Nanobody design against a phage tail assembly chaperone-like domain

An aspartate on one of the target's helices marked this site, a negative charge a turn away from an isoleucine and near a loop bearing prolines. The target was a phage tail assembly chaperone-like domain-containing protein, possibly just one domain of it, and the binder was a nanobody. The structures and binding changes reported here are a computer model's predictions, not observations.

Target sequence: MAKLRVLTKEERIRRAWAALRAERNRRLADADWIVVRAYERGEPVPEEWANYRQALRDLPGILTDEQVLAGDVPWPVRPDETTKEKIGGGAP

Starting nanobody: QVQLVESGGALVQPGGSLRLSCAASGFTVSNYIMRWYRQAPGKEREWVAGMSVKGVVISYEDSVKGRFTISRDDARNTVYLQMNSLKPEDTAVYYCNVGEKPDYWGQGTQVTVSS

This is the structural model for those sequences.
């Protein structure tokens, strides 16, 4: 039976970073299709998608404990979610 | 052979502005995470701002948001920190850093904000 207890600051930080990395990994996985498509076509991954995926990998290197605890994370925007073209022609 | 050289630090009055430069050699700045840190006397070095590869994502420490801007000039292979509305608590030695861990540091540039 799980007991109610107050998490230490260190435990809260550890859990917050684990959650950040899990969400980052989920977003990377959601963008795996562009890598598979590029591979099947014998083409490089499109630059905007390669940049998006790299930005996801970079996030842990540009955040503080306090930003992660607060959920103040500057998630990169997917290339298919730019404000310019969101009408009817989205990603697969 | 990686080298980072910070410059542009000066004595300025509260409310003033400075632009710091971090000239890099041995690598292309746009291909790496680039960061600014600062260290005030008697304090630990603290992160100030960071820029992801290709500048896709930029983040700032809360006390400098809206006042400081990280940027880069790829032709000069240089990263900048534009500091506006400077306060006495911004007094520190400012360092730039490259990579996923803080392995490469310059010698720093002194910023002093004082009447």
């Amino acid at each position: 039976m799980a007991k109610l207890r107050v998490l230490t600051k260190e435990e809260r930080i550890r859990r917050a970073w684990a959650a950040l990395r899990a969400e980052r990994n989920r977003r990377l996985a959601d963008a795996d299709w562009i890598v598979v498509r590029a591979y099947e076509r014998g083409e490089p991954v499109p630059e905007e998608w390669a940049n998006y995926r790299q930005a996801l990998r970079d996030l842990p290197g540009i955040l503080t404990d306090e930003q992660v605890l607060a959920g103040d994370v500057p998630w990169p925007v997917r290339p298919d979610e730019t404000t310019k073209e969101k009408i009817g022609g989205g990603a697969p | 052979q990686v080298q980072l050289v910070e410059s542009g630090g000066a004595l300025v009055q509260p409310g003033g502005s400075l632009r710091l430069s971090c000239a890099a050699s041995g690598f292309t700045v746009s291909n790496y995470i680039m960061r600014w840190y600062r260290q005030a006397p008697g304090k630990e070095r603290e992160w100030v701002a960071g820029m992801s590869v290709k500048g896709v994502v930029i983040s700032y420490e809360d006390s400098v948001k809206g006042r400081f801007t990280i940027s880069r000039d790829d032709a000069r292979n240089t990263v900048y920190l534009q500091m506006n509305s400077l306060k006495p608590e911004d007094t520190a030695v400012y360092y730039c850093n490259v990579g996923e861990k803080p392995d490469y540091w310059g010698q720093g540039t002194q910023v002093t904000v004082s009447s």

Residues are numbered sequentially along each chain, not by an antibody scheme. At the start, the nanobody's CDR2 lay along the target's helical stretch from Asn51 to Ile62 and reached Pro74 and Pro76 in the loop. CDR1 met target Asp58 and Gly61, while framework residues met Ile62, Thr64, Gln67 and Asp72. Every substitution was made in the binder, and each mutant was compared with its parent, the best design up to that point.

Ile33 to Arg, Ser52 to Arg and Ser59 to Tyr versus the parent: a large predicted advantage to the parent. Ile33 in CDR1 and Ser52 in CDR2 had rested against target Asp58, and Ser59 had hydrogen-bonded to the target's Ile62 backbone and Gln67. The mutant could not be placed reliably. Arginine complements aspartate in charge, but these larger side chains may have lacked room.

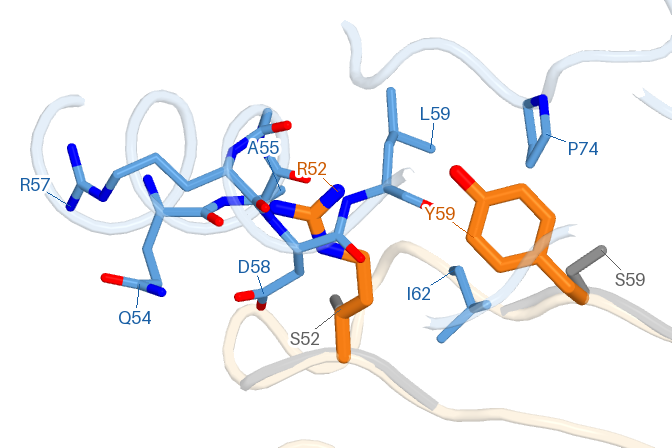
Ser59 to Tyr and Ser52 to Arg, laid onto the parent's pose near target Asp58, Ile62 and Pro74, with old side chains gray, new ones orange and target residues blue. Throughout, dashed lines are the polar contacts of just the one model drawn; only those that persist from model to model count as bonds in the text.

The Ser52 to Thr mutant was predicted to bind about as well as the parent. Threonine, with its extra methyl group, kept the contact with target Asp58 and also reached Ile62. That brought no clear benefit, and serine stayed.

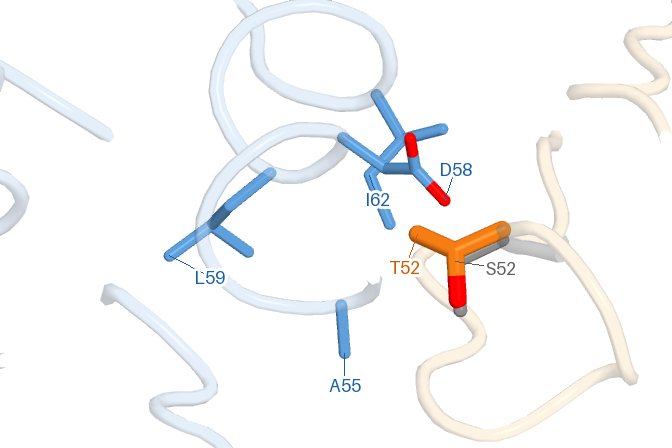
Ser52 to Thr beside target Asp58 and Ile62.

After Val53 to Ala, the modelled interface was plausibly more stable. This CDR2 valine had leaned on target Gln54 and Asp58 while its backbone hydrogen-bonded to Asp58. Alanine kept only the hydrogen bond. A branched hydrocarbon may have been an awkward neighbour for those polar side chains. This mutant became the parent.

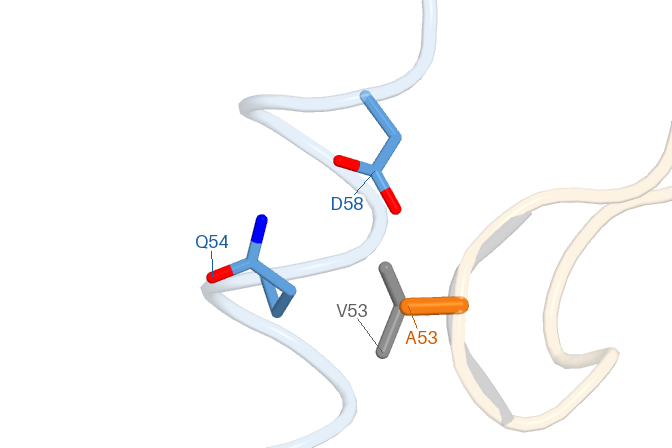
Val53 to Ala beside target Gln54 and Asp58.

Arg35 to Gln, Lys54 to His and Val57 to Met were made together, and predicted binding declined sharply. In the parent, Arg35 of CDR1 hydrogen-bonded to the backbone of target Gly61, while in CDR2 Lys54 lay against Asn51 and Val57 against Ile62 and Pro76. No dependable binding pose emerged. The shorter glutamine might have failed to reach Gly61, but no single substitution could be blamed.

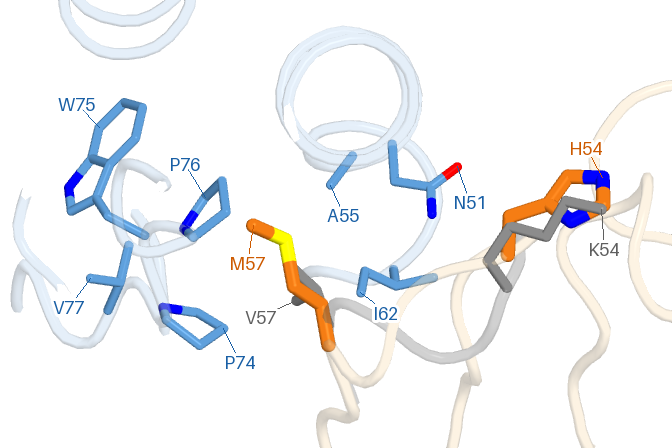
Val57 to Met and Lys54 to His, laid onto the parent's pose near target Asn51, Ile62 and Pro76.

Lys54 to Leu, Val56 to His and Glu100 to His seemed to hurt predicted binding badly. Lys54 and Val56 had both touched target Asn51, and Val56 also met Ala55. Glu100 in CDR3 had sat near the like charge of Asp58. Any relief from removing that repulsion was apparently outweighed, and the mutant's position on the target was uncertain.

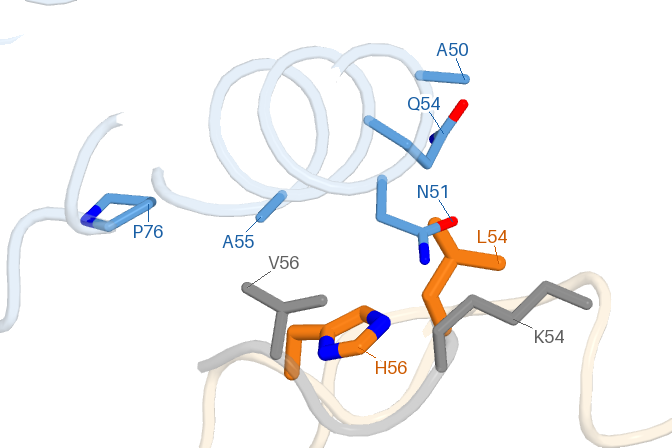
Val56 to His and Lys54 to Leu near target Asn51, Gln54 and Ala55.

I'd call Gly50 to Pro a heavy loser for predicted binding. The glycine, at the start of CDR2, had only grazed target Ile62, yet the proline mutant had no convincing pose. Proline restricts the backbone and removes its amide hydrogen, so it may have distorted the strand supporting CDR2.

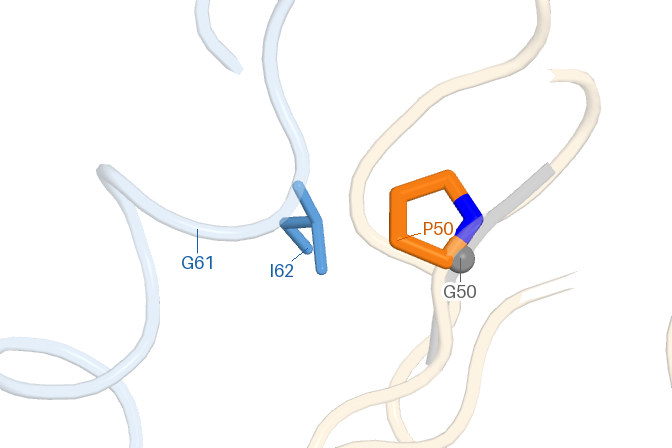
Gly50 to Pro, laid onto the parent's pose near target Gly61 and Ile62.

Val56 to Tyr versus the parent: the predicted advantage went to the parent by a wide margin. Valine had fitted against target Asn51 and Ala55, whereas the tyrosine mutant could not be docked with confidence. An aromatic ring was perhaps too large for this spot on the helix, which would also fit the earlier mutant carrying histidine here.

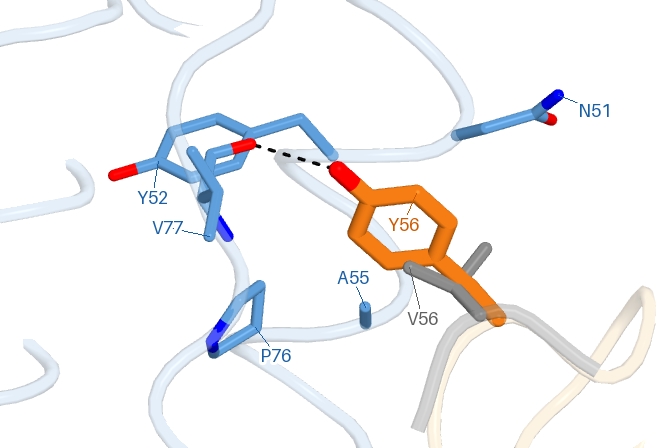
Val56 to Tyr near target Asn51, Ala55 and Pro76.

The mutant combining Ile33 to Leu, Gly50 to His and Lys54 to Gln was expected to bind far worse. The original residues had touched target Asp58, Ile62 and Asn51, respectively, and no trustworthy pose remained. Histidine in place of glycine was the greatest increase in size and a reasonable suspect, though it was not tested alone.

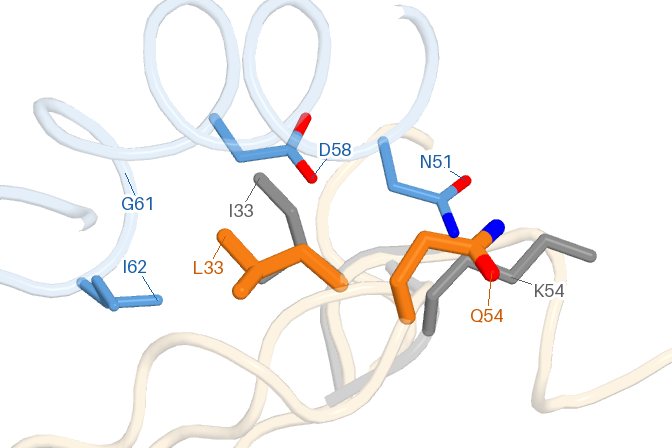
Ile33 to Leu and Lys54 to Gln, laid onto the parent's pose near target Asn51, Asp58 and Ile62.

After Val57 to Leu, the modelled interface was plausibly less stable. Valine had spanned target Ile62 and Pro76. Leucine kept Ile62 and picked up Ala55 and Leu59 but left Pro76, and binder Lys54 lost touch with Asn51. Both side chains are hydrophobic, so shape probably mattered, with the longer one nudging CDR2 out of place.

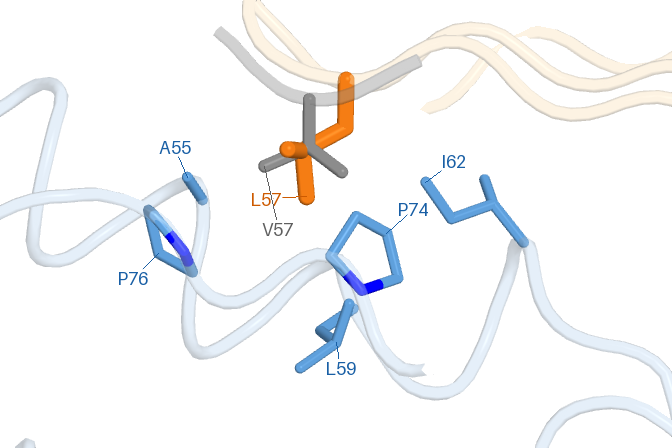
Val57 to Leu among target Ala55, Leu59, Ile62 and Pro76.

Tyr32 to His, Ser52 to Thr and Ile58 to Thr were made together, and predicted binding improved. Position 32 in CDR1 had no lasting target contact before or after, and position 58 in CDR2 still only brushed target Ile62 and Pro74. Thr52 again added Ile62, and binder Glu100 no longer sat close to target Asp58. Less repulsion may have helped, but the contacts did not reveal which substitution was responsible. All three were carried forward in the new parent.

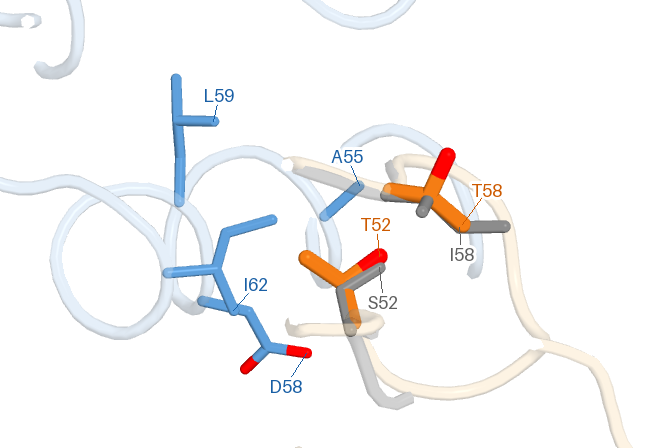
Ser52 to Thr and Ile58 to Thr, with target Ala55, Asp58, Leu59 and Ile62.

Ile33 to Met, Arg35 to Leu and Gly50 to Val seemed to hurt greatly in the prediction. These positions had met target Asp58, Gly61 and Ile62. The nanobody now sat differently, with Met33 on target Asp32 and Val35, Leu35 on Tyr39, and Val50 on Val36. Leucine's side chain cannot form arginine's hydrogen bond, and the more hydrophobic face may have favored this other patch.

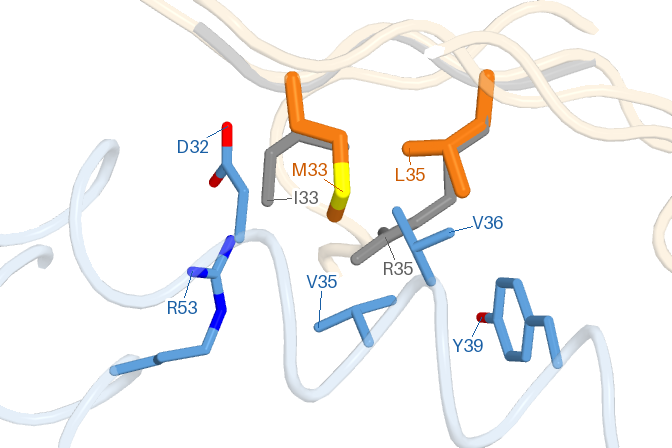
Ile33 to Met and Arg35 to Leu near target Asp32, Val35 and Tyr39, with the parent laid onto the mutant's pose.

I'd call Ala53 to Tyr a loser for predicted binding, and by a long way. The backbone hydrogen bond to target Asp58 survived, and the ring added contact with Gln54. As with valine, more side chain here went with a poorer result, which suggested crowding against the helix.

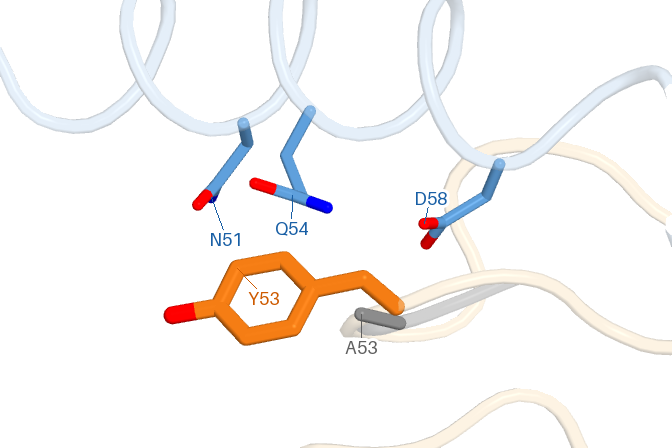
Ala53 to Tyr beside target Asn51, Gln54 and Asp58.

Ala53 to Lys versus the parent: predicted advantage to the parent. Lysine kept the backbone hydrogen bond, lay against target Gln54 and Asp58, and formed a salt bridge with Asp58. The charge pairing apparently did not repay the cost of fitting and immobilizing a long side chain.

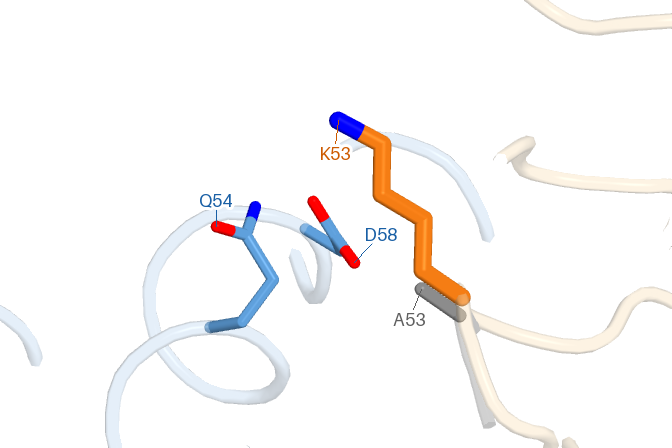
Ala53 to Lys beside target Gln54 and Asp58.

The mutant with Asn31 to Asp, Lys54 to Tyr and Gly99 to Asp was predicted to bind much worse. Tyr54 kept lysine's contact with target Asn51 and added Gln54. Positions 31 in CDR1 and 99 in CDR3 made no persistent target contact in either design. Gaining acids and losing a lysine made the binder more negative, which may have suited the surroundings of target Asp58 poorly, but the contacts left the cause open.

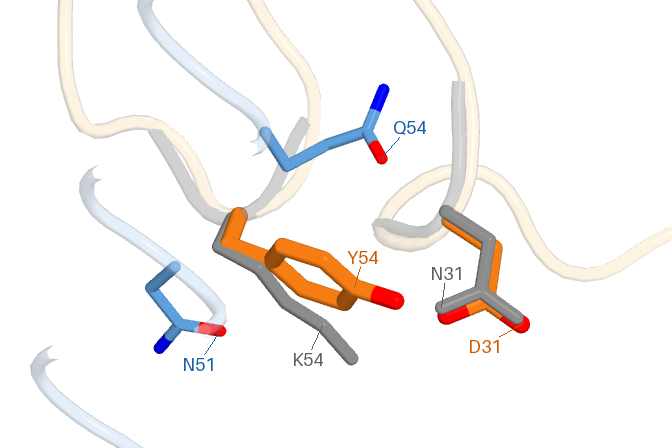
Lys54 to Tyr and Asn31 to Asp, with target Asn51 and Gln54.

After Thr52 to Ser, the modelled interface was plausibly as stable as before. Serine kept target Asp58 but gave up Ile62, and binder Val57 lost contact with Pro74. This second tie at position 52 suggested that the earlier joint gain came from Tyr32 to His, Ile58 to Thr or both. The parent, with threonine, was kept.

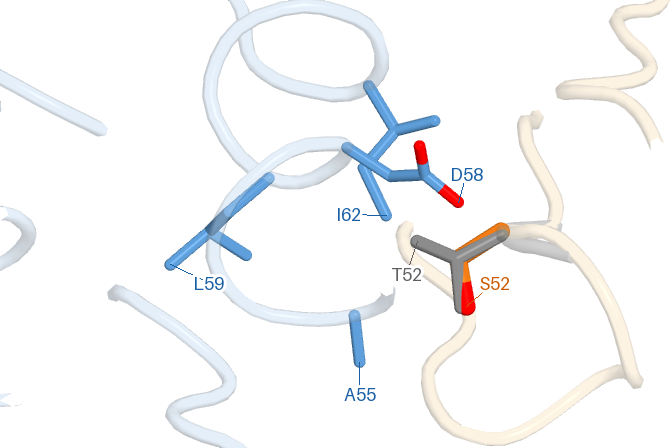
Thr52 to Ser beside target Asp58 and Ile62.

Ser59 was changed to Asn, and predicted binding improved. Asparagine preserved serine's hydrogen bonds to the target's Ile62 backbone and Gln67, still rested on Ile62, and also reached Pro74. Binder Asp62, in the framework, gained a hydrogen bond to Gln67. The slightly longer polar side chain seemed to fill the space better without giving up any bonding, and it was carried forward.

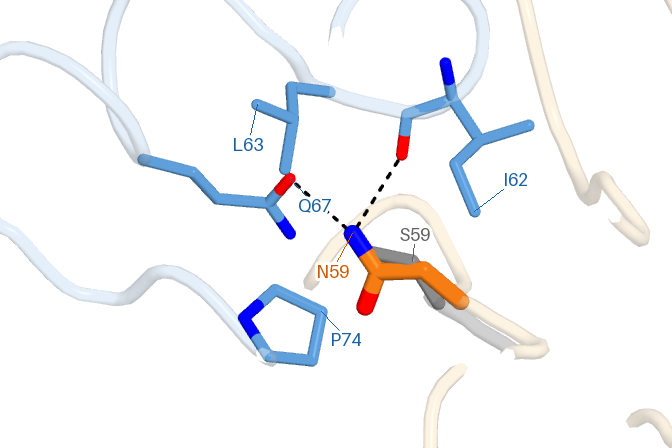
Ser59 to Asn among target Ile62, Leu63, Gln67 and Pro74.

That mutant was the best design overall, carrying Tyr32 to His, Ser52 to Thr, Val53 to Ala, Ile58 to Thr and Ser59 to Asn. It was predicted to bind far better than the starting nanobody, with a confidently modelled interface.

Final nanobody: QVQLVESGGALVQPGGSLRLSCAASGFTVSNHIMRWYRQAPGKEREWVAGMTAKGVVTNYEDSVKGRFTISRDDARNTVYLQMNSLKPEDTAVYYCNVGEKPDYWGQGTQVTVSS

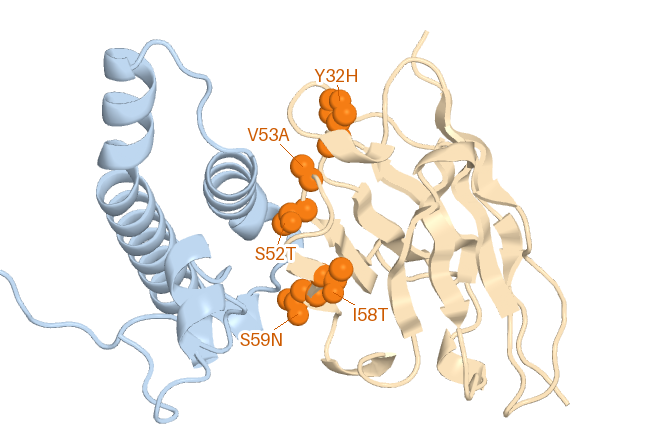
The whole final complex, with the target pale blue, the binder pale orange and side chains that differ from the start as orange spheres.

For this target, the predictions favored compact CDR2 side chains along the helix. Near target Asp58, that meant alanine at binder position 53, hydrogen-bonding through its backbone, and serine or threonine at 52. They favored valine at 56 against Asn51 and Ala55, valine at 57 against Ile62 and the loop prolines, and asparagine at 59 to bond with the Ile62 backbone and Gln67. Glycine was best kept at 50.

The best design also retained Ile33, Arg35 and Lys54, although these were only replaced in combinations, so their individual worth remained uncertain. Its framework contacts were never varied: Trp47 on target Ile62 and Thr64, the Tyr60 backbone and Asp62 bonded to Gln67, and Lys65 paired with Asp72. The predictions disfavored proline at 50, larger side chains at 53, an aromatic ring at 56 and leucine at 57, even where the replacement added a contact or a salt bridge.